# Variants of a minibinder against a bacterial mRNA interferase

Target, a bacterial mRNA interferase: MKYGEIWQINFDPTIGDEIKKTRPAVIISRDGLSGLRIRLVVPITGWKPNFDRLSWIIQLSPTSTNGLSKLSAANPLQTRSVSTARFVDRVGVLEGDKLEEVILALGILIQHP

Starting minibinder: ESELERLLRLFNLLNEIFETAQEPPSPERARRMADLTRQALALFREVSPESKATVKRIVEELEGEVDSPAFAAFHRRVMAAQ

The two are predicted to dock like this:
Amino acid sequence: MKYGEIWQINFDPTIGDEIKKTRPAVIISRDGLSGLRIRLVVPITGWKPNFDRLSWIIQLSPTSTNGLSKLSAANPLQTRSVSTARFVDRVGVLEGDKLEEVILALGILIQHP
Amino acid sequence: ESELERLLRLFNLLNEIFETAQEPPSPERARRMADLTRQALALFREVSPESKATVKRIVEELEGEVDSPAFAAFHRRVMAAQ
């Protein structure tokens, strides 16, 4: 589970959802913390047309390298830390330019001018 | 709770507001929007001035994408706050 990898992650169901849900997410925490059983991730969802109006959402085209099956969105507003026990399957690796876009978007959201 | 933790919780609420607004109108959606916006406003009042400024920019972008009376009231309160 390395920086920039995309994994299927089992997010805990909230009250009222008893089935396990998995969603792809990209790891944005650095590998130097690999002894920790926690990773910071940005969830990935299917692309919706109105996402192009939201400056923080990053469009991801499917590639053989990233392993996504359809046009997708990385959403830094949903950034969260998750236990490594929740990681199910490796999907692929996010391309460096797109990873940088995701990191920049999150940084802008949390690093106020 | 740290300032970053509060801000990330608020970001998640703003995203839930956006996603909920994409659902077809219903009494359940209206109740959930009222609840989400109430929680977001309470948390907005607790974050630092720097975080408030970031949240105002997000809320401004969402204005055109969220058609809800609860959100409209939330938007007005956020934009009026110091």

All structures, and all verdicts on whether an edit strengthened, weakened or preserved binding, were computed rather than measured.

## L62M

The L62M variant was predicted to leave the binder far better able to bind the target. On binder helix 3, both leucine and methionine rested against target W56. Binder E65 gained contact with target L54, while binder N15 and F18 lost contact with target L77 and F51, respectively. Methionine's flexible, nonpolar chain may have fitted the tryptophan ring better. This variant became the parent sequence, the base for further edits, which was replaced only upon a predicted improvement.

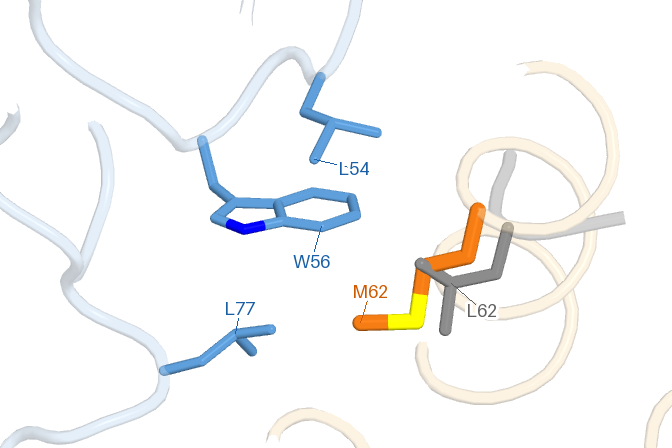
Binder edit L62M, with the old side chain in gray, the new one in orange, and target L54, W56 and L77 in blue. Here and below, any dashes link polar atoms that lie close in one sampled model; the discussion ignores those that don't recur across predictions.

## I58L

Built from the parent sequence, the I58L variant was the weaker binder in the prediction. Either isomer at this helix 3 position touched target W56, L77 and L109. Binder N12 and N15 gained contacts with target L77, but hydrogen bonds from binder Q22 to target N50 and from binder E61 to the target S55 backbone disappeared. Moving the side-chain branch may have shifted how the helices sat.

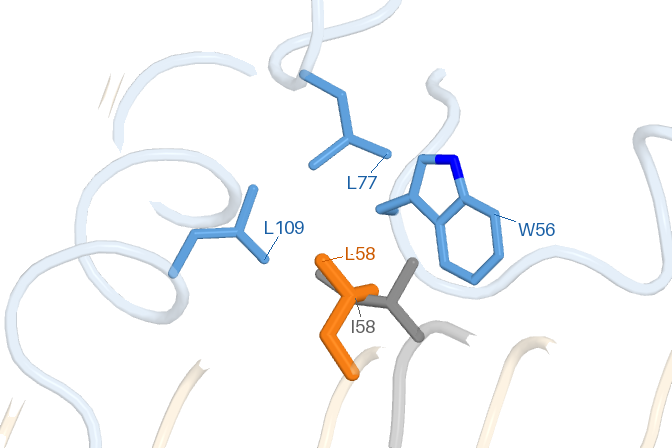
Binder edit I58L with target W56, L77 and L109.

## E50S

Next to the parent sequence, the E50S variant was expected to bind about equally well. The helix 3 glutamate had only grazed target Q111, whereas serine formed a hydrogen bond with it. That bond may have done little more than replace one to water.

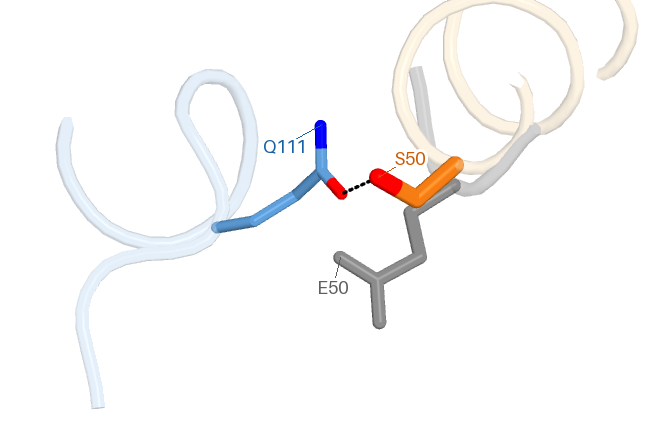
Binder edit E50S beside target Q111.

## L7Y

Judged against the parent sequence, the L7Y variant's modelled hold on the target was far looser. The helix 1 leucine had lain against target I110. The variant could not be placed reliably on the target, so crowding by the larger, more polar tyrosine remained only a possible explanation.

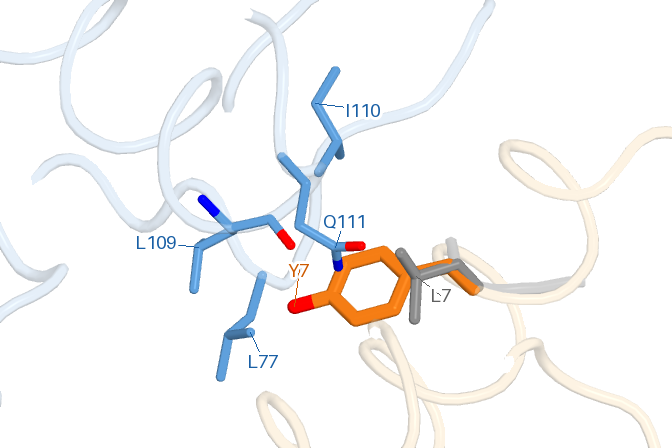
Binder edit L7Y, overlaid on the parent sequence's pose, with target L77, L109, I110 and Q111.

## F18L

The F18L variant was predicted to be much less able to bind the target. Leucine preserved this helix 1 position's contact with target L54, and binder N15 gained one with target L77, but binder Q22 lost its hydrogen bond to target N50. The broad aromatic ring probably filled space that leucine could not.

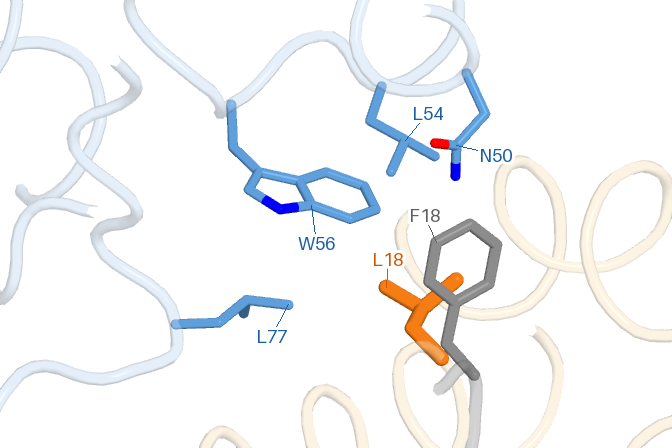
Binder edit F18L among target N50, L54, W56 and L77.

## N15Q

The N15Q variant, made from the parent sequence, was computed to be neither appreciably stronger nor weaker. From helix 1, both amides formed a hydrogen bond to target N75 and leaned on target Q78, suggesting room for a longer side chain with the same chemistry.

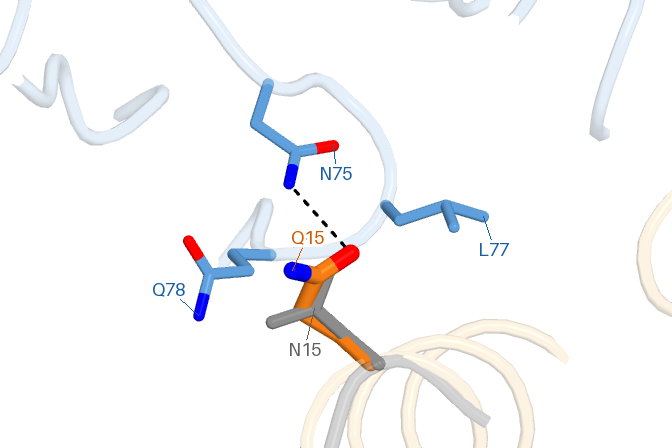
Binder edit N15Q with target N75, L77 and Q78.

## E65W

Compared with the parent sequence, the E65W variant was predicted to bind far worse. The helix 3 glutamate had contacted target R53 and L54; tryptophan kept R53 but exchanged L54 for target N50. Its rigid double ring may have been too bulky to settle against this stretch of the target.

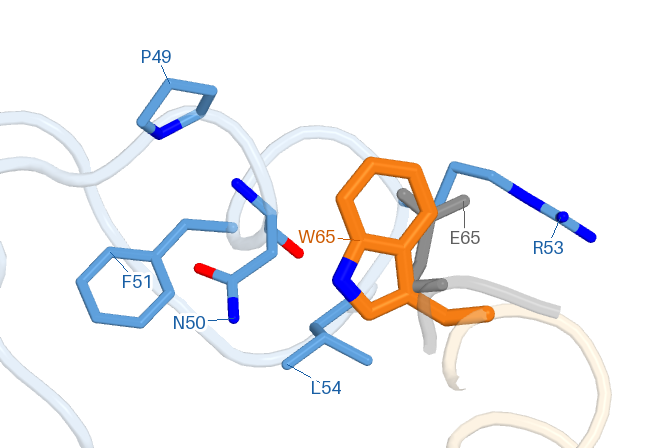
Binder edit E65W near target N50, F51, R53 and L54.

## F11M

The F11M variant's computed hold on the target was looser than the parent sequence's. Methionine still reached target L77 and L109 from helix 1, and binder N12 and N15 even gained contacts with target L77. The contacts therefore did not explain the loss, although a flat ring may have covered the two leucines more fully.

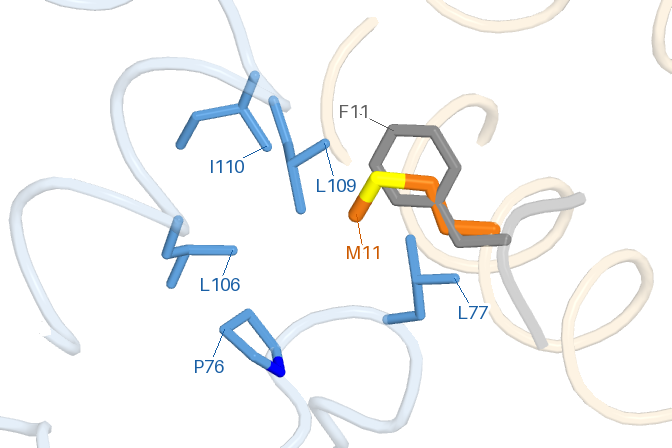
Binder edit F11M with target L77, L106, L109 and I110.

## E65A

The E65A variant was expected to leave the binder better able to bind the target. Alanine retained glutamate's packing against target R53 and L54, and its backbone formed a hydrogen bond to target N50. The backbone of neighboring binder G64 gained another, to target R53. A small side chain plausibly let this part of helix 3 draw closer. E65A joined L62M in the parent sequence.

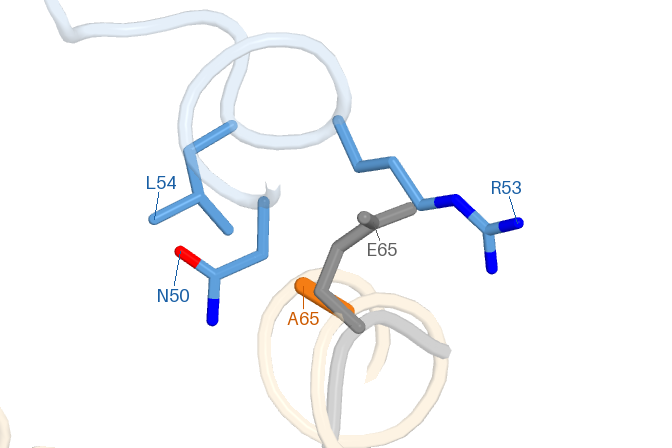
Binder edit E65A beside target N50, R53 and L54.

## N12Q

Built from the updated parent sequence, the N12Q variant was about as strong a binder in the prediction. The helix 1 asparagine had skimmed target L77, Q78 and T79. Glutamine lay against Q78 and hydrogen-bonded to its backbone, but the cost of ordering a longer side chain may have offset that gain.

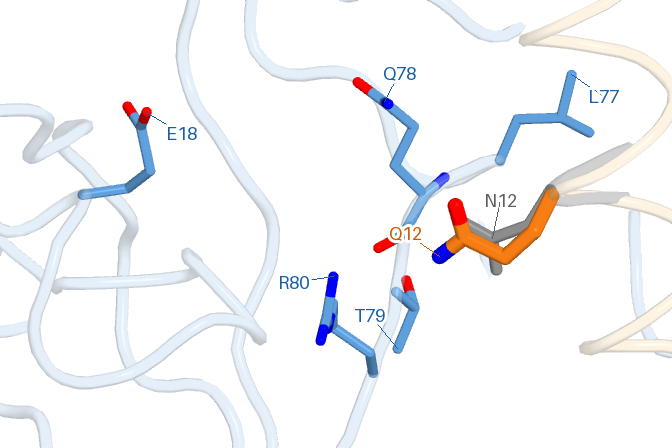
Binder edit N12Q with target L77, Q78 and T79.

## M62Q

Next to the parent sequence, the M62Q variant was computed to bind far worse. Methionine had rested on target W56, and no dependable bound arrangement emerged with glutamine. Since the two are similar in length, the likely problem was a polar amide on helix 3 where the target ring favored a nonpolar partner.

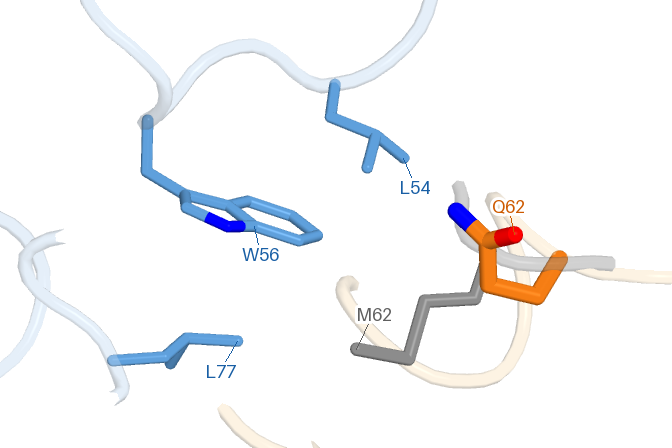
Binder edit M62Q, overlaid on the parent sequence's pose, with target L54, W56 and L77.

## E61Q

Judged against the parent sequence, the E61Q variant's predicted hold was essentially unchanged. Like the helix 3 glutamate, glutamine hydrogen-bonded to both the backbone and side chain of target S55 and lay against target W56. The negative charge appeared dispensable.

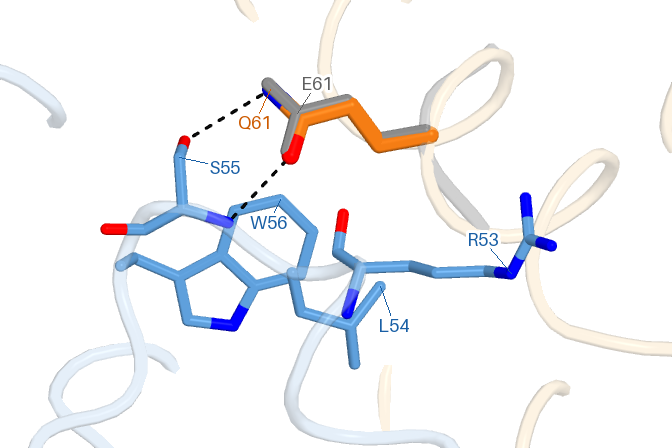
Binder edit E61Q near target R53, L54, S55 and W56.

## L8S

The L8S variant was modelled as far less able to bind the target. The helix 1 leucine had only brushed target L77 and I110, and serine made similarly faint contact with target T79. These contacts did not account for so large a loss. Leucine may instead have stabilized the binder's helix or supported neighboring interface residues.

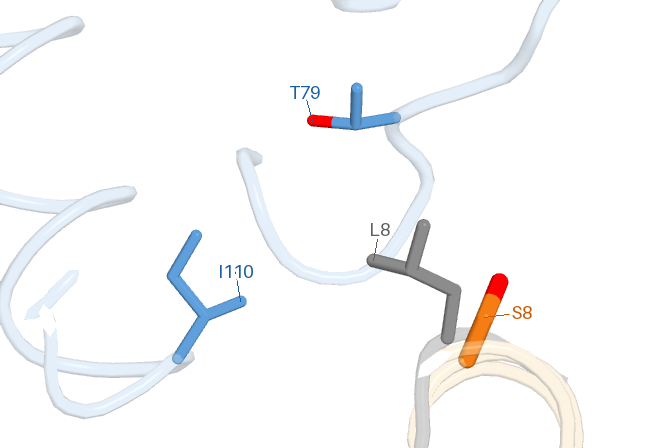
Binder edit L8S with target T79 and I110.

## S51N

Derived from the parent sequence, the S51N variant was predicted to be neither clearly stronger nor weaker. The helix 3 serine had hydrogen-bonded to target Q111, while asparagine found no lasting partner on the target. That bond apparently contributed little.

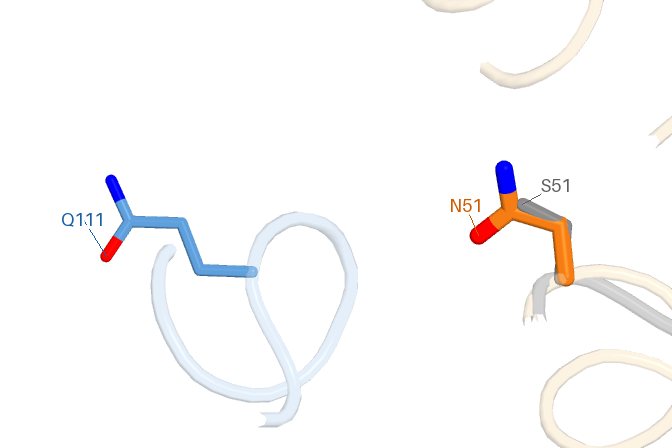
Binder edit S51N beside target Q111.

## E16Q

The E16Q variant was expected to bind about as well as the parent sequence. Both side chains made only glancing contact with target D17 from helix 1. Any repulsion between the two acids was probably too weak for its removal to matter.

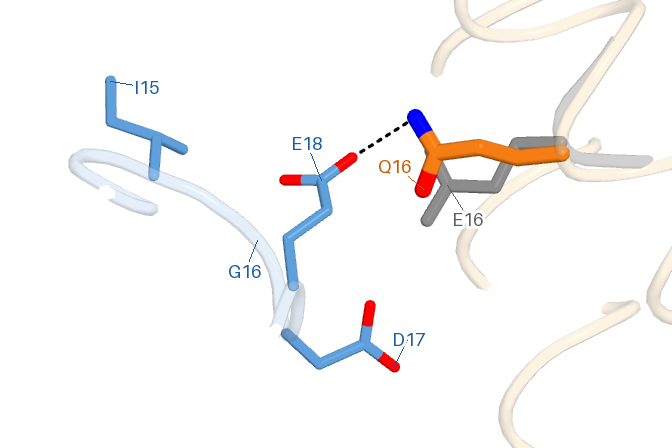
Binder edit E16Q near target I15, G16, D17 and E18.

## E23V

Relative to the parent sequence, the E23V variant's modelled hold was neither noticeably firmer nor looser. Neither residue at this binder loop position touched the target consistently, which likely explained the tolerance for such different chemistry.

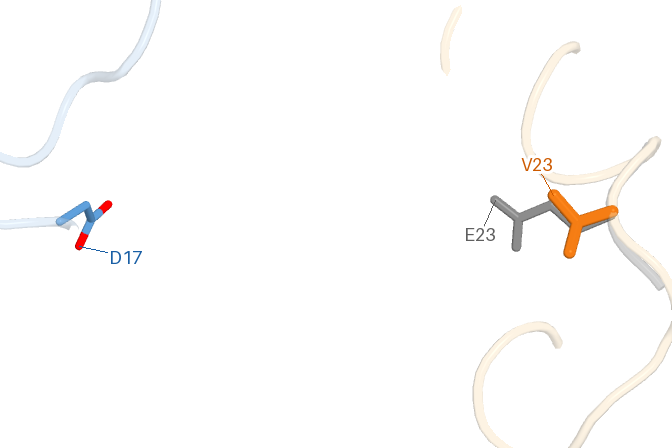
Binder edit E23V with target D17.

## T54Y

The T54Y variant was predicted to leave the binder far less able to bind. The helix 3 threonine had combined packing against target L109 with a hydrogen bond to target Q111. Tyrosine reached target I108, L109 and H112 but lost that bond. Despite its wider reach, the ring probably fitted poorly in a space suited to a short side chain.

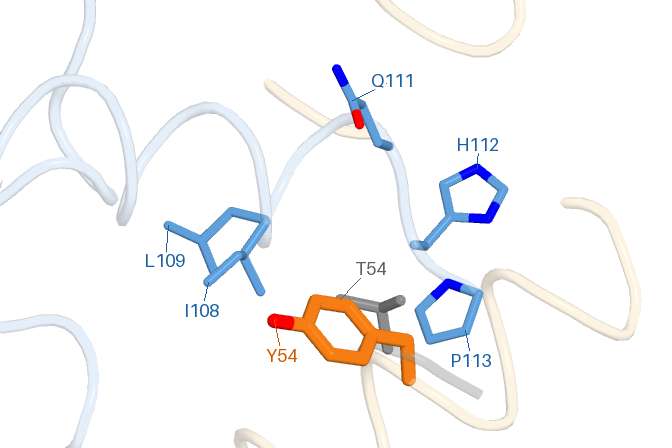
Binder edit T54Y among target I108, L109, Q111 and H112.

## T54L

Also built from the parent sequence, the T54L variant was computed to be a much weaker binder. Leucine kept threonine's contact with target L109 but had no hydroxyl to offer target Q111. Together with T54Y, this suggested a need for threonine's compact shape, its closely held hydroxyl, or both.

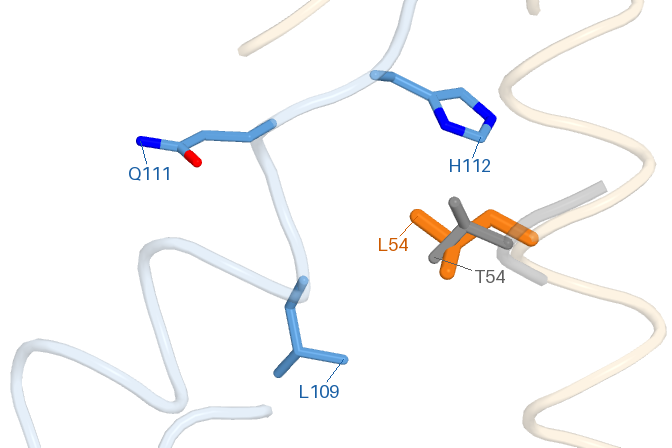
Binder edit T54L with target L109, Q111 and H112.

## L62M/E65A

The best design overall was L62M/E65A. It was predicted to bind far better than the starting minibinder, and its interface was modelled with confidence.

Final sequence: ESELERLLRLFNLLNEIFETAQEPPSPERARRMADLTRQALALFREVSPESKATVKRIVEEMEGAVDSPAFAAFHRRVMAAQ

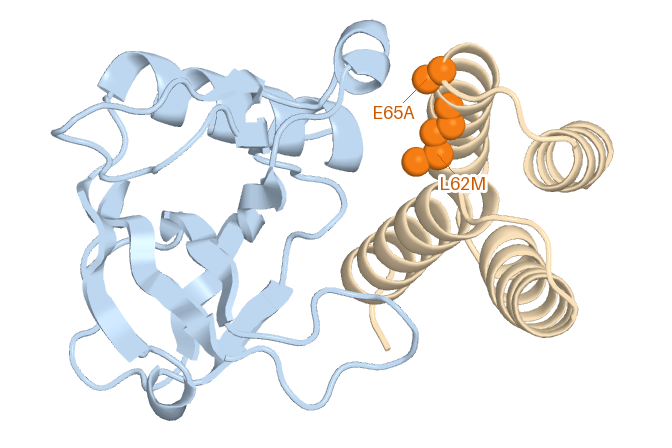
The whole final complex, with the target in pale blue, the binder in pale orange, and the L62M/E65A side chains as orange spheres.

The predictions favored a nonpolar binder face over target L54, W56, L77, L109 and I110. On binder helix 1, aromatic F11 and F18 outperformed the nonaromatic replacements tried. Leucine was preferred to tyrosine at position 7 and to serine at position 8, despite little direct contact at the latter. On helix 3, isoleucine at 58 spanned target W56, L77 and L109 and did better than leucine, while methionine at 62 was the best partner tried for target W56.

Around that face, the predictions favored compact binder residues: threonine at 54, beside target L109 and Q111, and alanine at 65, where the binder backbone bonded to target N50 and R53. Either amide served at binder position 15, facing target N75, and either glutamate or glutamine at 61, facing target S55. Binder L4 and Q22 contacted target I110 and N50, respectively, but were never varied.

Edits at binder positions 12, 16, 23, 50 and 51 made little predicted difference, even when a hydrogen bond came or went. The predictions weighed most heavily against added bulk at binder positions 7, 54 and 65, polar replacements at 8 and 62, and loss of the ring at 18.